The target is the oxoglutarate dehydrogenase inhibitor from Tetrasphaera australiensis.

Target sequence: MAPADRPWLEIDGDRYPLIGPTTVLGRDTGASIILDDANISRRHCEIRVTADGPHLVARIKDLGSTNGTWVNGGRADSLLLKTGDRITIGQTALIFHAGRR

Starting nanobody, numbered sequentially rather than by an antibody scheme: EVQLVESGGGLVQPGGSLRLSCAASGVTGSFKLVGWFRQAPGKGREFVATHKIVRGGTRTNYADSVKGRFTISRDNAGNSVYLQMNSLRAEDTAVYYCLFSKLSGTFIGGGDDYWGQGTQVTVSS

Here is the predicted structure of the unmutated complex.
Amino acid sequence: MAPADRPWLEIDGDRYPLIGPTTVLGRDTGASIILDDANISRRHCEIRVTADGPHLVARIKDLGSTNGTWVNGGRADSLLLKTGDRITIGQTALIFHAGRR
Amino acid sequence: EVQLVESGGGLVQPGGSLRLSCAASGVTGSFKLVGWFRQAPGKGREFVATHKIVRGGTRTNYADSVKGRFTISRDNAGNSVYLQMNSLRAEDTAVYYCLFSKLSGTFIGGGDDYWGQGTQVTVSS
């Protein structure tokens, strides 16, 4: 599957395609995406991409973070993501994109 | 081949100062993000300080534990990064690693990330 067809995160205008089945966001090198934000936990949340028939679906799950994982202003423990969802962890905002096809 | 050379580590008493340097060679293009991570014995490698080129300027970020004591800076060519460490404490003892990233201006793990070999900082009375 081409990278352009996979879900991706927009972080301050930069793109990170979600290539692996699990992407951990955090502030230390144990994470897949490492963010320089002191208000983010070492392993803050994960996004798991799975197949649902011909489509990829993405679920965000908080990993016991100190400050919580917020989606569209609401605190989330586990949530299916859709294009345009705004994720906030610490002081960092991300936008989820489901990708094409 | 990109090579990173770190220097400036050593043994220092509590309250003392050190200045770390990291120079990149073998570089084509510029680095959008440079910074420092550290690893204490038995712990993971953690964020200390970063300097990023962003739309409209630059941005620096610090871990809460070092704010007000450490200052990151970068030379005008952008191939060297420095960490001025003042008011050092025993808990600052760690191997310090420099990081240079070309493709991501906002996060690490998105592409061409280059790590130094590490320099030891020991704060002991």

All structures and binding outcomes here are computed predictions, and none comes from an assay.

The way I see it, R59->M in the binder's CDR2 is a predicted loss for binding. R59 forms a salt bridge with target D12, and the methionine mutant cannot be placed on the target with confidence. Methionine is long and flexible like arginine but uncharged, so the missing charge pair is the likely cause. The starting design remains the current lead.

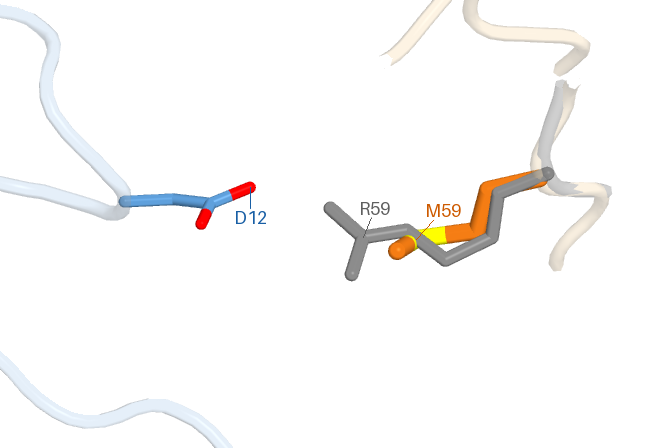
R59->M, overlaid on the earlier design's pose near target D12, with the old side chain gray, the new one orange and target residues blue. Throughout, dashed lines are the polar contacts of just the one model drawn; the text counts only contacts that most of the models share.

For the G109->L mutant in CDR3, predicted affinity falls relative to the current lead. G109 only grazes target Y16 and S32, and with leucine there is no reliable model of the complex. Such light contact explains little, but glycine may supply a backbone shape or a close fit that a larger residue disturbs.

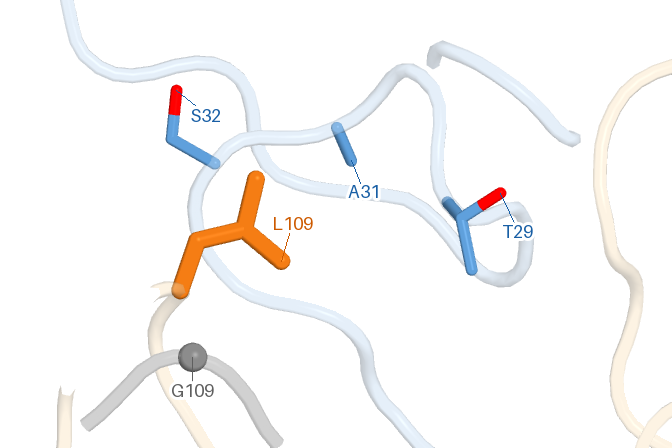
G109->L beside target T29, A31 and S32.

G109->D on the binder: predicted binding is down against the current lead. The faint contact with target Y16 and S32 again gives way to an uncertain placement. A hydrophobic and a charged replacement both lose, which suggests that glycine's small size or flexibility is what matters.

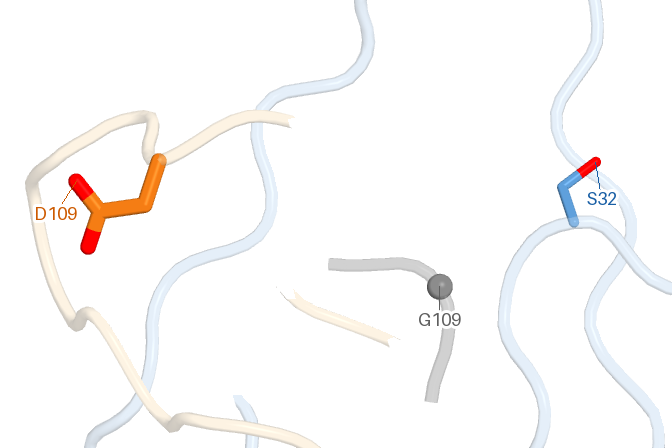
G109->D, superimposed on the earlier design's pose, with target S32.

As I see it, T50->S in CDR2 is a loss for modelled binding. T50 both hydrogen-bonds to target D36 and rests against it, whereas the mutant settles into no dependable arrangement. Serine keeps the hydroxyl but lacks the methyl group, which probably supplies packing and helps aim the hydroxyl at the aspartate.

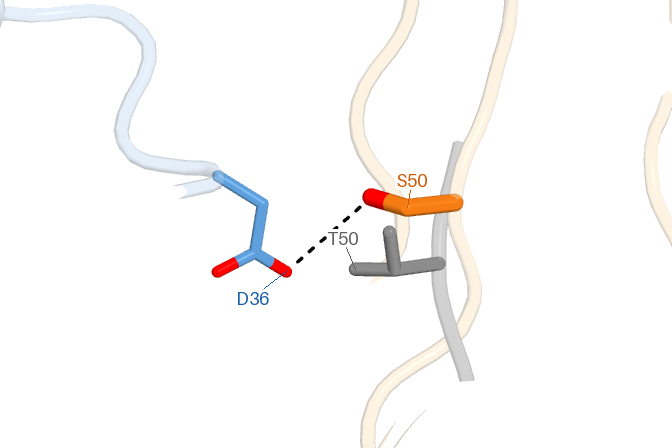
T50->S next to target D36.

For the D113->S mutant in CDR3, computed affinity rises relative to the current lead. Neither residue touches the target steadily, so the contact changes lie elsewhere. Binder L103 now lies against target D14, binder S104 against target D12 and binder T106 against target I34, while binder W115 loses its contact with target T29. Removing a negative charge may ease the approach to an acidic surface, or let the loop settle differently. This mutant becomes the current lead.

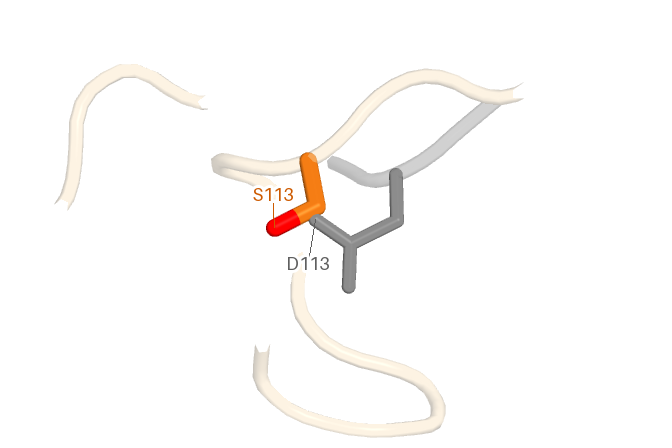
D113->S, with no target residue near enough to be drawn.

S104->Y on the binder: predicted binding is sharply down against the current lead. In CDR3, S104 hydrogen-bonds to the backbone of target I11, sits against target D12, and uses its own backbone to bond with target D14 and Y16. The tyrosine mutant has no trustworthy bound structure, probably because its ring is too large for so closely surrounded a position.

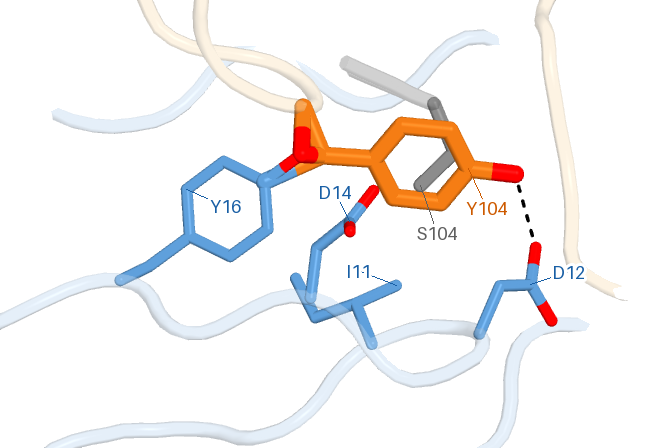
S104->Y among target I11, D12, D14 and Y16.

To my eye, K52->H in CDR2 is a large predicted loss for binding. K52 lies against target D36 and forms a salt bridge with it, while the histidine mutant's position is unresolved. Histidine is shorter and mostly uncharged at neutral pH, so it is probably a poor partner for that carboxylate.

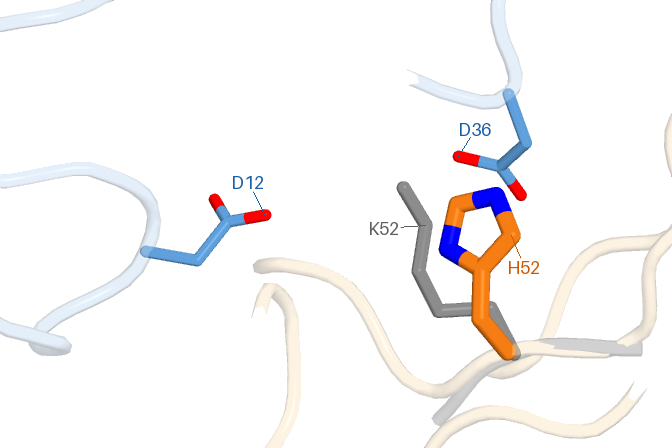
K52->H, laid onto the earlier design's pose, with target D12 and D36.

For the T50->Y mutant, expected affinity falls far below that of the current lead. Threonine's hydrogen bond and packing with target D36 give way to a complex too uncertain to interpret. Tyrosine also has a hydroxyl, but carries it at the far end of a bulky ring. Together with the serine result, this suggests that the position needs threonine's shape as well as its polarity.

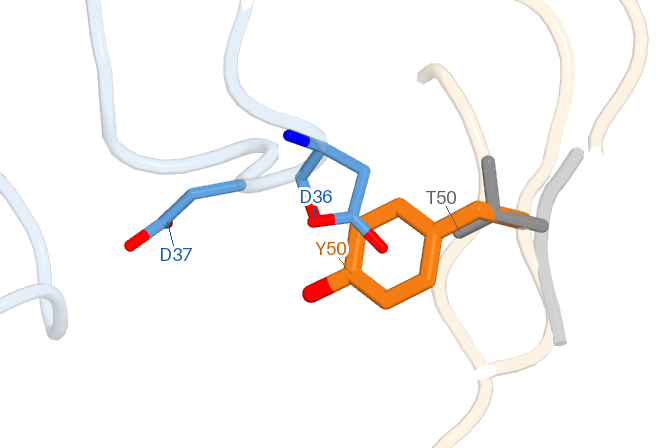
T50->Y, overlaid on the earlier design's pose, with target D36 and D37.

S104->D on the binder: modelled binding is steeply down against the current lead. Serine engages target I11, D12, D14 and Y16, but no convincing docking emerges with aspartate. Although much smaller than tyrosine, it still adds bulk, and it would bring a negative charge close to target D12 and D14. Both crowding and repulsion are plausible.

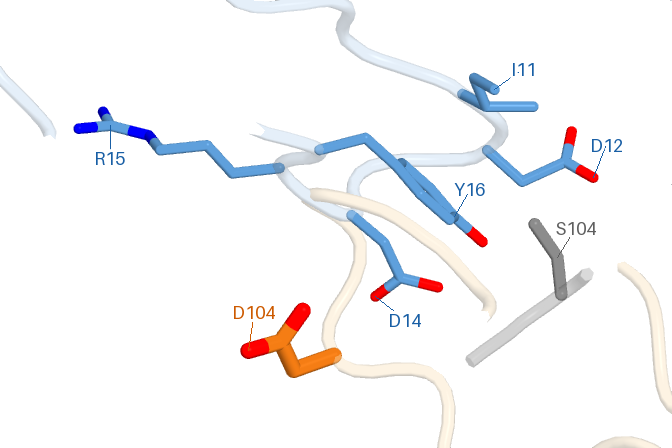
S104->D, placed on the earlier design's pose, with target I11, D12, D14, R15 and Y16.

The way I read it, S104->P is a large loss for predicted binding. The model no longer places the nanobody reliably. Proline has neither serine's hydroxyl nor a backbone NH, and its ring restricts the chain. It would probably disrupt the backbone hydrogen bonding to target D14 and Y16.

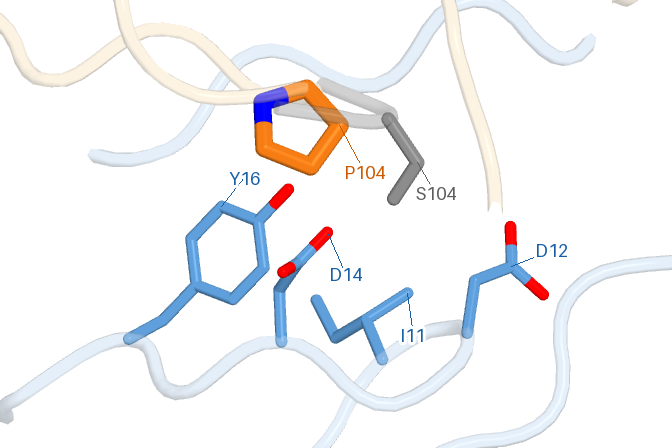
S104->P with target I11, D12, D14 and Y16.

For the K52->R mutant, predicted affinity falls relative to the current lead. Lysine pairs with target D36, yet arginine yields no well-defined complex despite keeping the charge. The loss is milder than with histidine, which suggests that charge helps but that lysine's slimmer tip and particular reach matter too.

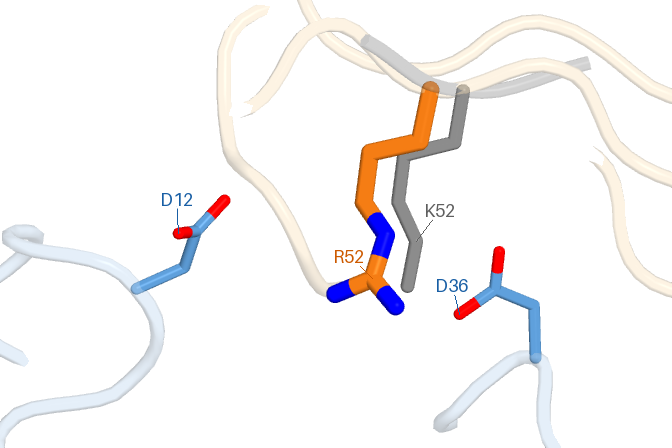
K52->R near target D12 and D36.

S104->W on the binder: computed binding is far down against the current lead. Where serine nestles among target I11, D12, D14 and Y16, tryptophan leaves the binding geometry in doubt. As with tyrosine, the simplest inference is that an aromatic ring has no room here.

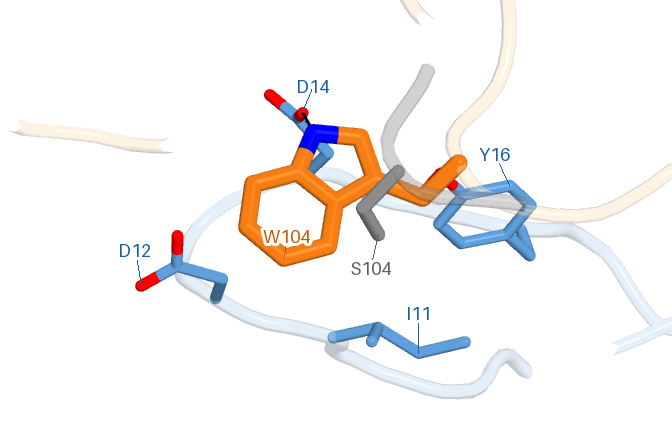
S104->W alongside target I11, D12, D14 and Y16.

As I see it, G105->A in CDR3 is a large predicted gain for binding. G105 makes a backbone hydrogen bond to target Y16, and alanine keeps it while also pressing against that tyrosine. Elsewhere, binder framework residue E46 gains a salt bridge with target R42. The added methyl probably fills a small gap and may also steady the loop. This mutant, which also carries D113->S, becomes the current lead.

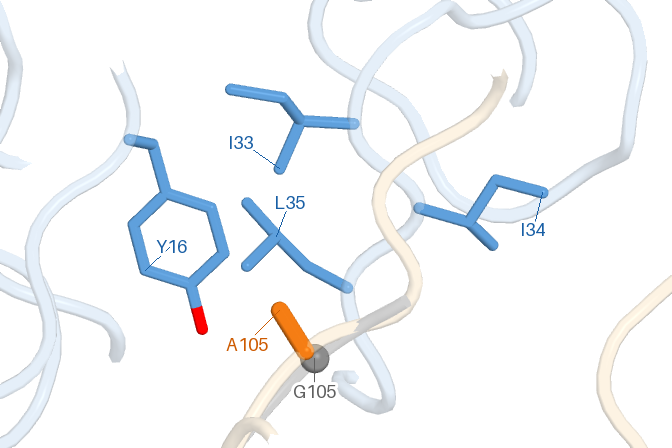
G105->A with target Y16, I33, I34 and L35.

For the S104->G mutant, predicted affinity stays about level with the current lead. Glycine keeps the backbone hydrogen bonds to target D14 and Y16. It gives up serine's side-chain bonds to those residues and to the backbone of target I11, along with the packing on target D12. Binder K52 also loses a salt bridge that it makes to target D12 in the current lead.

That these losses cost so little suggests that position 104 mainly needs small size and a backbone free to hydrogen-bond, which also fits the tyrosine, tryptophan, aspartate and proline results. The current lead keeps S104.

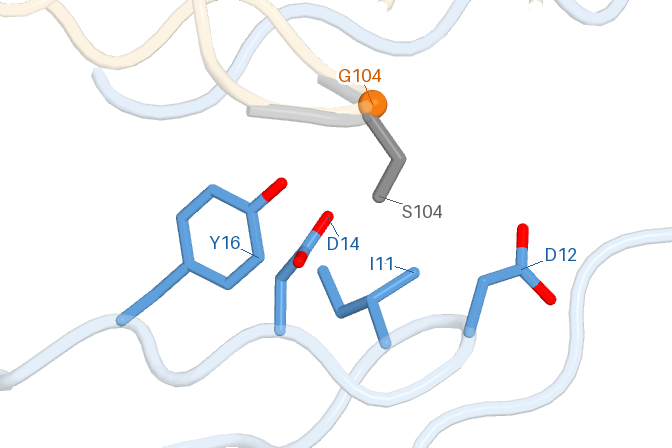
S104->G amid target I11, D12, D14 and Y16.

T106->V on the binder: predicted binding is up against the current lead. At this CDR3 position, both residues pair backbone to backbone with target I34 and lean against it, so the contacts alone do not explain the gain. Valine has nearly threonine's shape, with a methyl in place of the hydroxyl, and is plausibly a better neighbor for a hydrophobic isoleucine. The mutation joins the current lead.

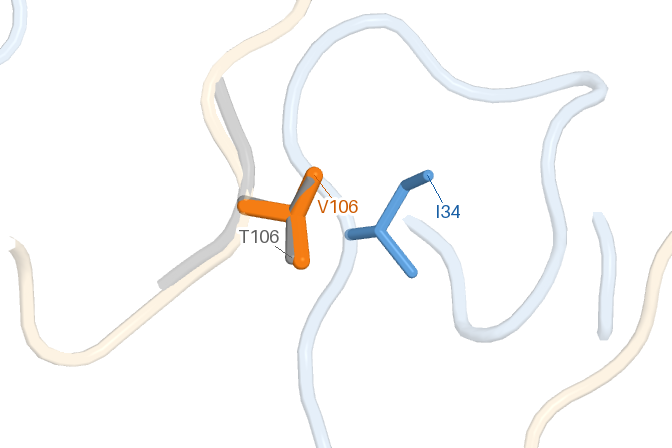
T106->V beside target I34.

To my eye, L103->F in CDR3 is a large loss for modelled binding. Phenylalanine touches target D14 and Y16, as leucine does, but binder framework residue F47 loses its backbone hydrogen bond to the backbone of target R27. The larger, rigid ring may shift the nanobody enough to loosen another part of the interface. The current lead keeps L103.

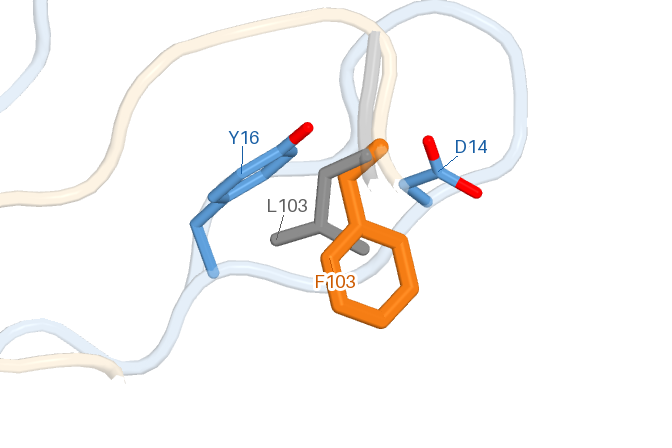
L103->F next to target D14 and Y16.

The best design overall carries D113->S, G105->A and T106->V. It is predicted to bind far better than the starting nanobody, and its interface is modelled with confidence.

Final sequence: EVQLVESGGGLVQPGGSLRLSCAASGVTGSFKLVGWFRQAPGKGREFVATHKIVRGGTRTNYADSVKGRFTISRDNAGNSVYLQMNSLRAEDTAVYYCLFSKLSAVFIGGGDSYWGQGTQVTVSS

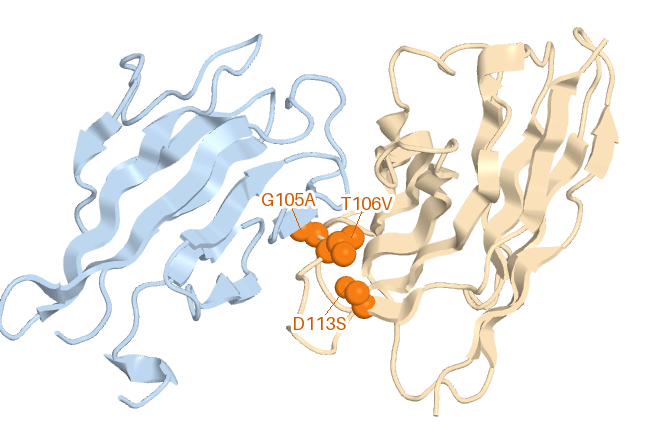
The whole final complex, with the target pale blue, the binder pale orange and the side chains that differ from the start as orange spheres.

The predictions favor a binder that meets this target's acidic residues with well-placed positive and polar groups. Binder K52 forms salt bridges with target D12 and D36, binder K32 pairs with target D14, and binder T50 and N61 hydrogen-bond to target D36. Lysine is preferred at 52 and threonine at 50, even over their close relatives, and arginine is preferred to methionine at 59.

They also favor a CDR3 that lies close along the target, with backbone hydrogen bonds to target D14, Y16, S32 and I34. On the binder, that means leucine at 103, serine or glycine at 104, alanine at 105 and valine at 106, with F107 and I108 adding hydrophobic packing. The framework supports this loop: binder F37 meets target I34, binder R45 and W115 meet target T29, binder F47 meets target R27, D36 and A38, and binder E46 pairs with target R42.

The predictions disfavor aromatic rings at binder positions 50, 103 and 104, proline at 104, leucine in place of G109, and aspartate at 104, 109 or 113.